User: The target is a gamma-glutamylcyclotransferase family protein from Aestuariivivens sediminis: MHSTNYLFVYGTLLSDVNNAMSKFLETHSEYVGKGYFPGKLYMVDWYPGAIAIKQGKNKVFGRIYRMSNAQKVLEVLDGYEGIDEGLYKRHIMEVFLESKTVYNCWVYLYNQPITDLEQIQSGDFLNP
The starting binder is a nanobody: QVQLVESGGGSAQPGGSLRLSCAVSGSLSGVFTVGWFRQAPGKQRELVARILSGLDETNYADSVKGRFTISRDNGWNTVYLQSNSLKPEDSAVYYCNVRLFSKGRPEDYDYWGQGTQVTVSS

Co-folded model of the target and the binder:
Amino acid sequence: MHSTNYLFVYGTLLSDVNNAMSKFLETHSEYVGKGYFPGKLYMVDWYPGAIAIKQGKNKVFGRIYRMSNAQKVLEVLDGYEGIDEGLYKRHIMEVFLESKTVYNCWVYLYNQPITDLEQIQSGDFLNP
Amino acid sequence: QVQLVESGGGSAQPGGSLRLSCAVSGSLSGVFTVGWFRQAPGKQRELVARILSGLDETNYADSVKGRFTISRDNGWNTVYLQSNSLKPEDSAVYYCNVRLFSKGRPEDYDYWGQGTQVTVSS
Repeated sequence: MHSTNYLFVYGTLLSDVNNAMSKFLETHSEYVGKGYFPGKLYMVDWYPGAIAIKQGKNKVFGRIYRMSNAQKVLEVLDGYEGIDEGLYKRHIMEVFLESKTVYNCWVYLYNQPITDLEQIQSGDFLNP
Repeated sequence: QVQLVESGGGSAQPGGSLRLSCAVSGSLSGVFTVGWFRQAPGKQRELVARILSGLDETNYADSVKGRFTISRDNGWNTVYLQSNSLKPEDSAVYYCNVRLFSKGRPEDYDYWGQGTQVTVSS
């Protein structure tokens, strides 16, 4: 799959954070629901970073949004997420809801070393 | 990091026009909005017009809608404000603004130019 209108966010883009970029996402998308993907969550700085895992029980929890104009919204978010600097990379991943529905979502995965970062064991940035 | 240089201000008669320009240079990674603000003596600085980066969505203050147009020049990092049907209440110092918002620079959200004076005779 090469594109989707769905975005999964697990960090500072969550609406509860209520910064300029989370407000931007909120006004240019429609909330779908809570979900997760198999992964580990780390505290990078004032923001977290997630990696995907193939094995193990760790989950990264967050929310799914349907973007009103995915190409243009992602262009703004890519700047925020430091794609050009290699801070994060954007991937399409399967994200699972409580209803057992599966969405293919864009996800910003952390793209720097994690060896010195503390893991957020809960996988949930808002409830560490 | 980001440098802003305004030009195009000056004097105008009521009903006249001025075209303001802002040259934007430096590191533009994480640019969220570019735009124009203005401040008259004794008043708070107010938004005039802005463009959301990447989306080209525009916002205008109610007082300038239909009279002012914000635009940008691709590849030149220049932002324009075409100011038509000028009124004496449009007299102010006009400031170019760039707002950054990225995970690498949370404390440097706003850059401002030095301003350019617009004076509309009464």
Where do they meet?

Reply: Numbering runs sequentially along each chain. CDR1 reaches target A20, M21 and E85, CDR2 covers F24, H28 and K72, and CDR3 spans from N19 to the aromatic residues around E81. All structures and effects here come from computation, not from experiment.

User: What happens with F to L at position 32 and P to Y at position 106?

Reply: Binder F32 rests on target A20 and M21, while P106 has no stable partner. The model rates this variant less likely to bind and cannot place it reliably. Leucine may cover that patch less well.

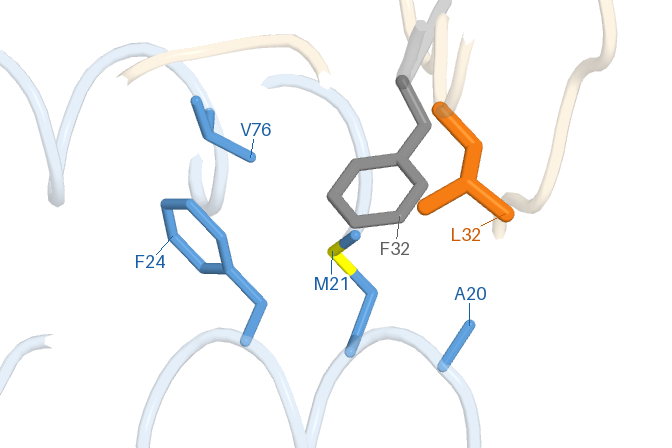
F to L at position 32 near target A20 and M21, with the old side chain gray, the new orange and target residues blue. Dashes in these pictures mark polar contacts in a single prediction; the discussion ignores those that don't recur across predictions.

User: And S to M at position 29, G to S at 30 and S to V at 53?

Reply: Binder S29 hydrogen-bonds to target E85; G30 and S53 graze target G79 and V76, respectively. Binding is predicted to be less likely. The pose is uncertain, but losing the S29 hydroxyl may contribute.

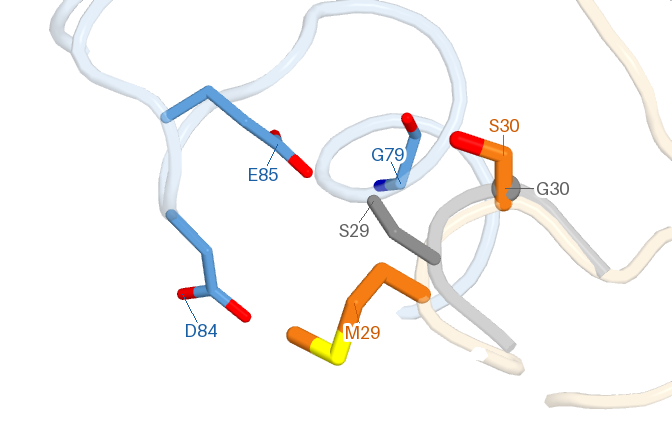
S to M at position 29 and G to S at 30, overlaid on the earlier pose near target G79 and E85.

User: What about S to G at position 53, R to E at 99 and F to G at 101?

Reply: Binder F101 lies against target N19, A20, M21 and Y80, S53 brushes V76, and R99 lacks a steady contact. By the model, this variant is less likely to bind. No clear pose emerges; removing the ring plausibly leaves a gap.

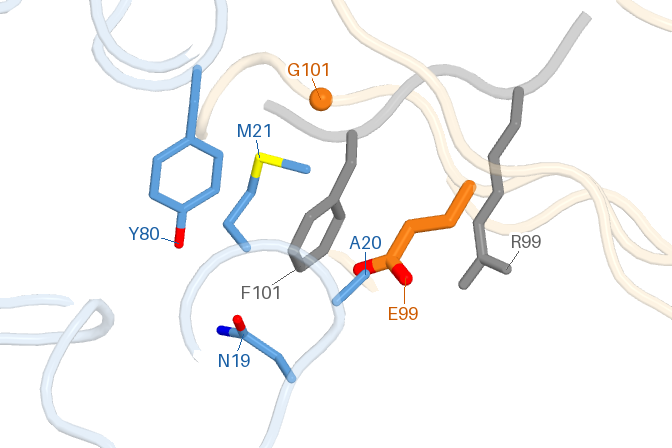
F to G at position 101 and R to E at 99, with target A20, M21 and Y80.

User: E to Q at position 57 with S to L at 102?

Reply: Binder E57 hydrogen-bonds to target H28, and S102 touches target Y80. The computed chance of binding falls. Without a dependable pose, the cause stays open.

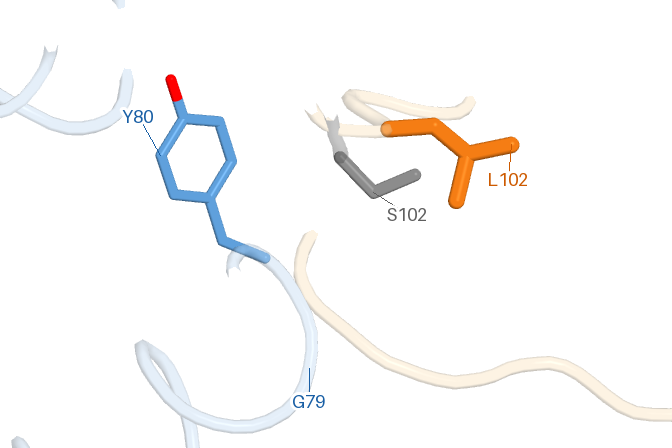
S to L at position 102 beside target G79 and Y80.

User: How about L to F at position 52 and K to T at 103?

Reply: Binder L52 meets target F24. Binder K103 sits among target W46, Y47, Y80 and Y88 and forms a salt bridge with E81. Binding becomes less likely in the model, with the placement unresolved. Threonine lacks lysine's reach and charge, a possible cause.

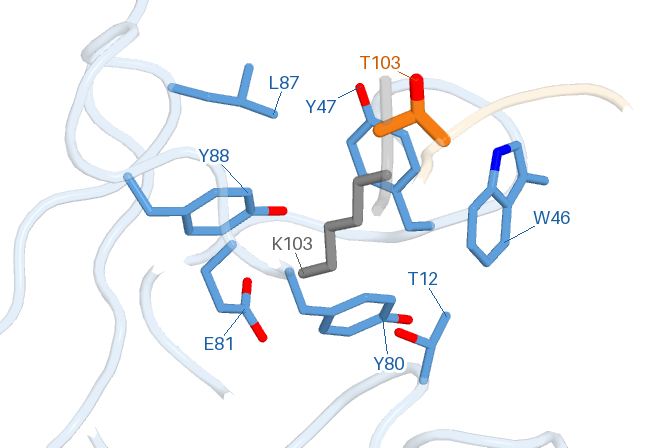
K to T at position 103, overlaid on the earlier pose near target Y47, Y80 and E81.

User: S to G at position 53 with L to T at 55?

Reply: Binder S53 skims target V76, and L55 leans on target F24, H28 and K72. This pair is less likely to bind, by the model. Its pose is unclear; a looser loop or reduced packing could be responsible.

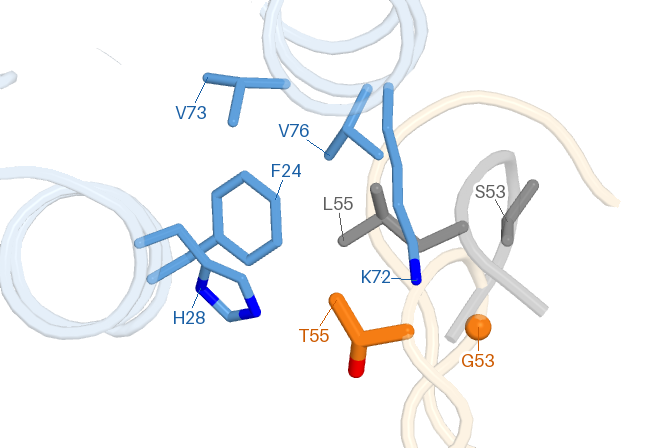
L to T at position 55 and S to G at 53 near target F24, K72 and V76.

User: What about G to R at position 104 and R to Y at 105?

Reply: Neither original residue holds a steady contact. The model finds this variant more likely to bind, so it replaces the start as the working design. Binder R104 forms a salt bridge with target E85, and K103 gains a backbone hydrogen bond to target W46. Both may help, while binder Y105 finds no lasting partner.

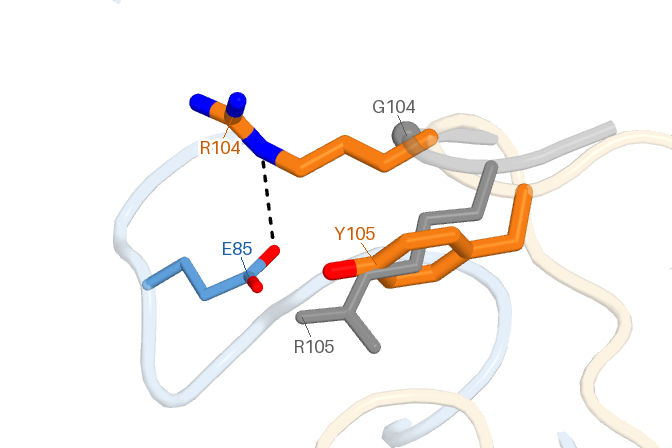
G to R at position 104 and R to Y at 105, with target E85.

User: And V to A at position 31, L to T at 55 and S to H at 102?

Reply: Binder V31 has no stable contact, L55 meets target F24, H28 and K72, and S102 touches target Y80. Predicted binding becomes more likely, and all three substitutions carry forward.

The pose shifts. Binder A31 meets target V76 and Y80, T55 keeps F24 and K72, and H102 touches G82 and hydrogen-bonds to E85. Binder R104 reaches target L87, while F32 leaves target A20 and M21, and F101 leaves N19. Since T55 also appears in a losing variant, A31 or H102 may drive the gain, though neither is isolated.

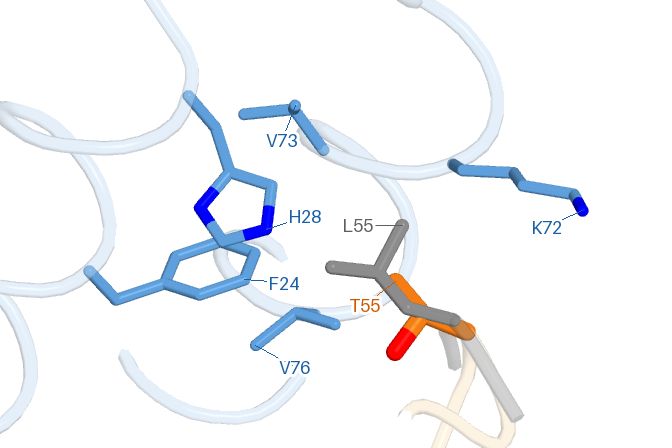
L to T at position 55 near target F24, H28 and K72.

User: A to L at position 31 with F to H at 101?

Reply: Binder A31 contacts target V76 and Y80, and F101 covers target A20 and M21. The model makes binding far less likely and offers no trustworthy pose. Leucine may crowd the helix, or histidine may be too polar for its patch.

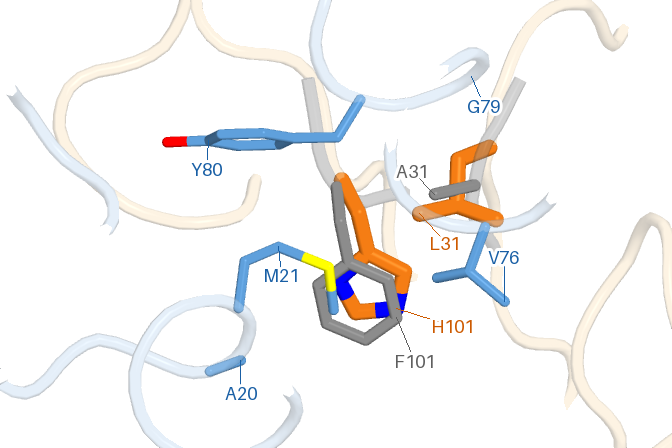
A to L at position 31 and F to H at 101 near target M21, V76 and Y80.

User: How about A to F at position 31, G to K at 54 and Y to I at 105?

Reply: Binder A31 sits on target V76 and Y80, G54 grazes E75 and V76, and Y105 brushes W46. This variant is far less likely to bind, by the model. Binder F31 contacts target M21, V76 and G79, and K54 meets E75 and V76. However, binder L52 and T55 lose target F24, and R104 loses its salt bridge while gaining target Y47. The added bulk seems to displace useful contacts.

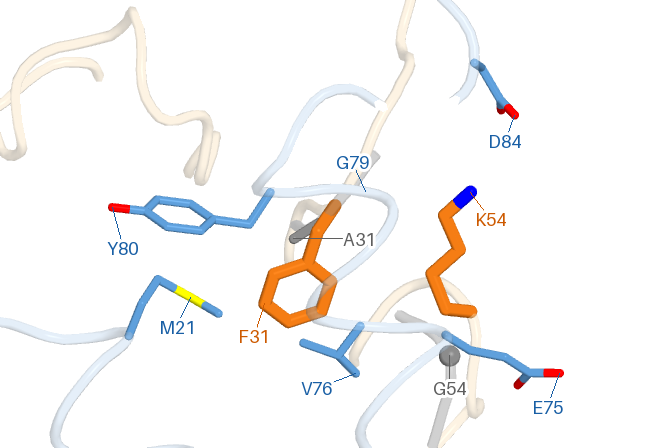
A to F at position 31 and G to K at 54 near target M21, E75 and V76.

User: L to K at position 52, G to D at 54 and E to Q at 57?

Reply: Binder L52 rests on target F24, G54 skims E75 and V76, and E57 hydrogen-bonds to H28. The predicted likelihood of binding drops sharply. The pose is unsettled, but lysine may suit the ring poorly, and aspartate may repel target E75.

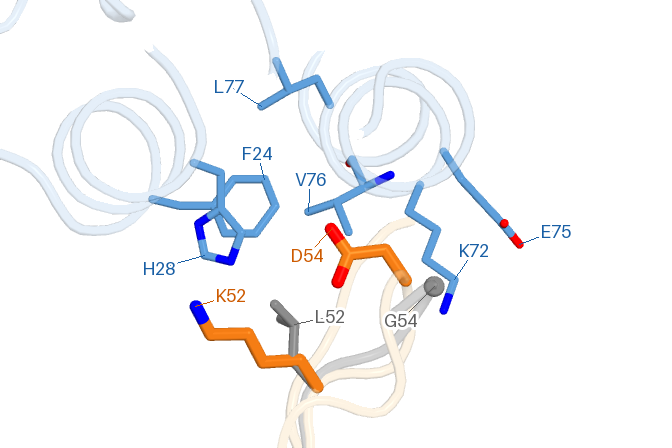
G to D at position 54 and L to K at 52, overlaid on the earlier pose near target F24 and E75.

User: What about K to G at position 103 and Y to H at 105?

Reply: Binder K103 pairs with target E81 amid the aromatic rings, while Y105 only brushes target W46. Binding is computed to be far less likely, with no reliable placement. Losing lysine's packing and charge is the probable cause.

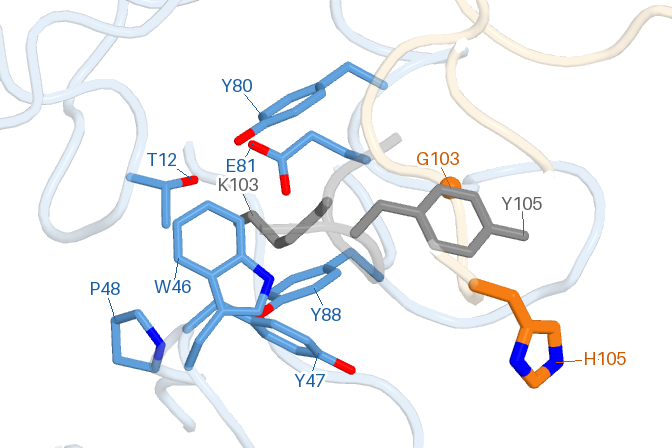
K to G at position 103 and Y to H at 105, overlaid on the earlier pose near target W46, Y80 and E81.

User: L to I at position 100, E to D at 107 and D to P at 108?

Reply: Of these binder residues, only D108 even grazes the target, at A20. The variant is more likely to bind, by the model, and becomes the working design. None of the new residues makes steady contact, though binder K103 gains target T12. The contacts explain little; proline might stiffen the loop.

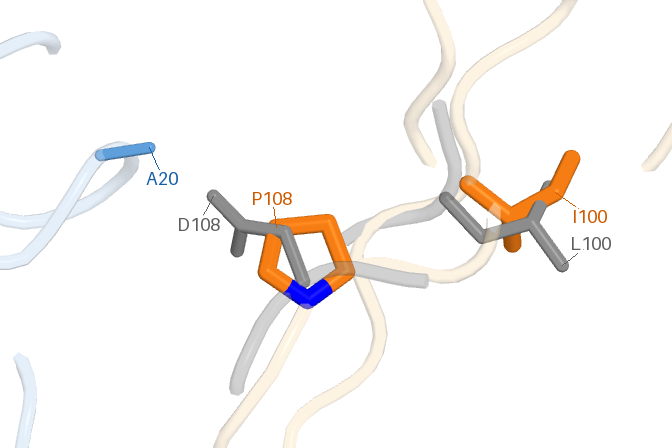
D to P at position 108 and L to I at 100, with target A20.

User: And R to L at position 104 with Y to R at 109?

Reply: Binder R104 pairs with target E85 and touches L87; Y109 has no regular partner. The modelled chance of binding rises, and both substitutions stay. Binder L104 lies against target Y47 and L87, R109 makes no steady contact, and A31 loses target Y80. Hydrophobic packing may outweigh the lost salt bridge, though R109 could contribute indirectly.

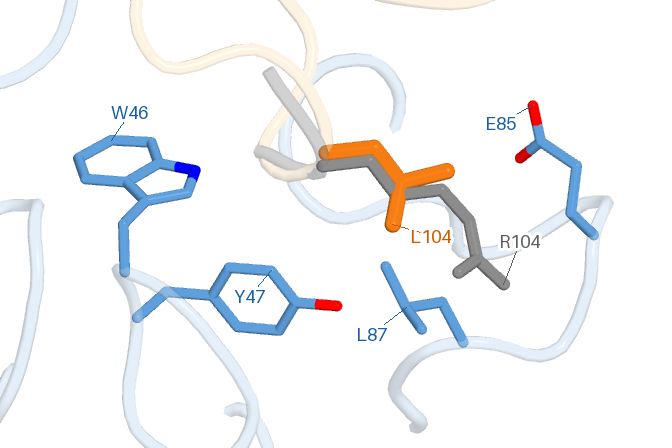
R to L at position 104 near target Y47, E85 and L87.

User: G to D at position 54, T to D at 55 and P to T at 106?

Reply: Binder G54 skims target K72, E75 and V76, T55 meets F24 and K72, and P106 now rests on W46. The model judges binding far less likely. No pose is dependable, but acidic groups near target E75 and F24 may be unfavorable.

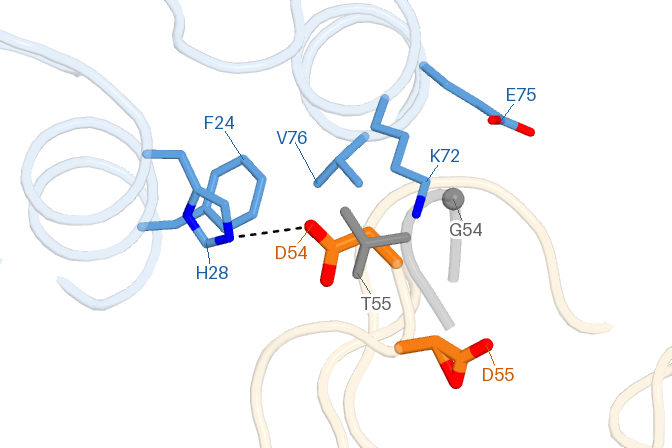
G to D at position 54 and T to D at 55 near target F24, K72 and E75.

User: How about L to N at position 52 and G to I at 54?

Reply: Binder L52 contacts target F24, and G54 lightly touches target K72, E75 and V76. This pair comes out far less likely to bind in the prediction, its placement uncertain. Lost hydrophobic contact or crowding could explain it.

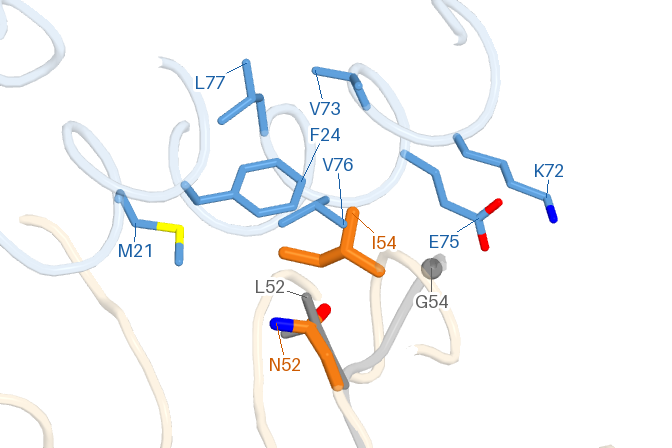
G to I at position 54 and L to N at 52, overlaid on the earlier pose near target F24 and V76.

User: I to L at position 100 with L to K at 104?

Reply: Binder I100 has no steady partner, and L104 lies on target Y47 and L87. By the model, binding is less likely. Binder K104 keeps both contacts and adds a backbone hydrogen bond to target W46, while A31 and H102 gain packing against target Y80 and E85, respectively. These contacts do not explain the decline; partly burying a charge may be costly.

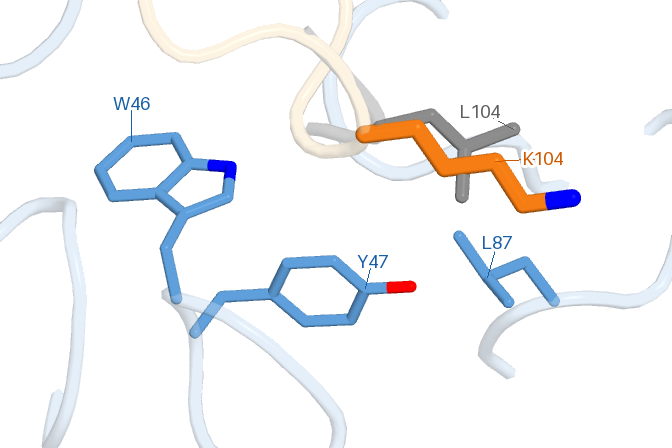
L to K at position 104 near target W46, Y47 and L87.

User: Which design is best overall?

Reply: The working design carrying A31, T55, I100, H102, L104, Y105, D107, P108 and R109 is predicted to be far more likely to bind than the start, and its interface is modelled with confidence: QVQLVESGGGSAQPGGSLRLSCAVSGSLSGAFTVGWFRQAPGKQRELVARILSGTDETNYADSVKGRFTISRDNGWNTVYLQSNSLKPEDSAVYYCNVRIFHKLYPDPRDYWGQGTQVTVSS

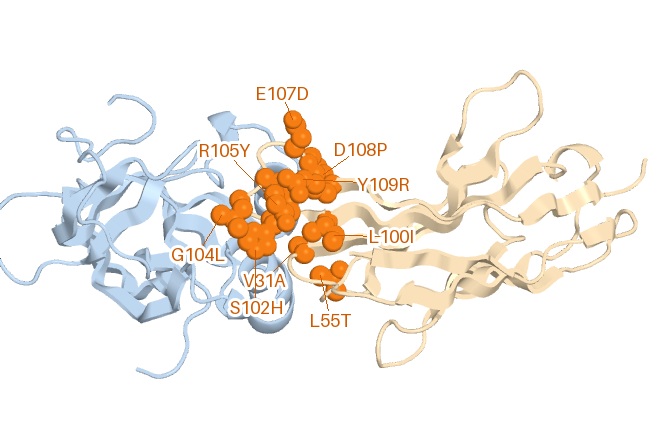
The final complex, with the target pale blue, the binder pale orange and side chains that differ from the start as orange spheres.

User: What does this target want from a binder?

Reply: In CDR3, the predictions favor lysine at 103, reaching among target Y47, Y80 and Y88 to E81. Around it they favor nonpolar side chains: binder F101 on target A20 and M21, L104 on Y47 and L87, and P106 on W46. Binder H102 supplies a hydrogen bond to target E85.

Elsewhere, they favor small A31 against target V76, leucine at 52 and threonine at 55 against target F24, glycine at 54, and E57 hydrogen-bonding to target H28. They disfavor bulk at 31 or 54, acids at 54 or 55, polar replacements at 52 or 101, and shortening binder K103. Every variant combines substitutions, so each single-position preference remains an inference.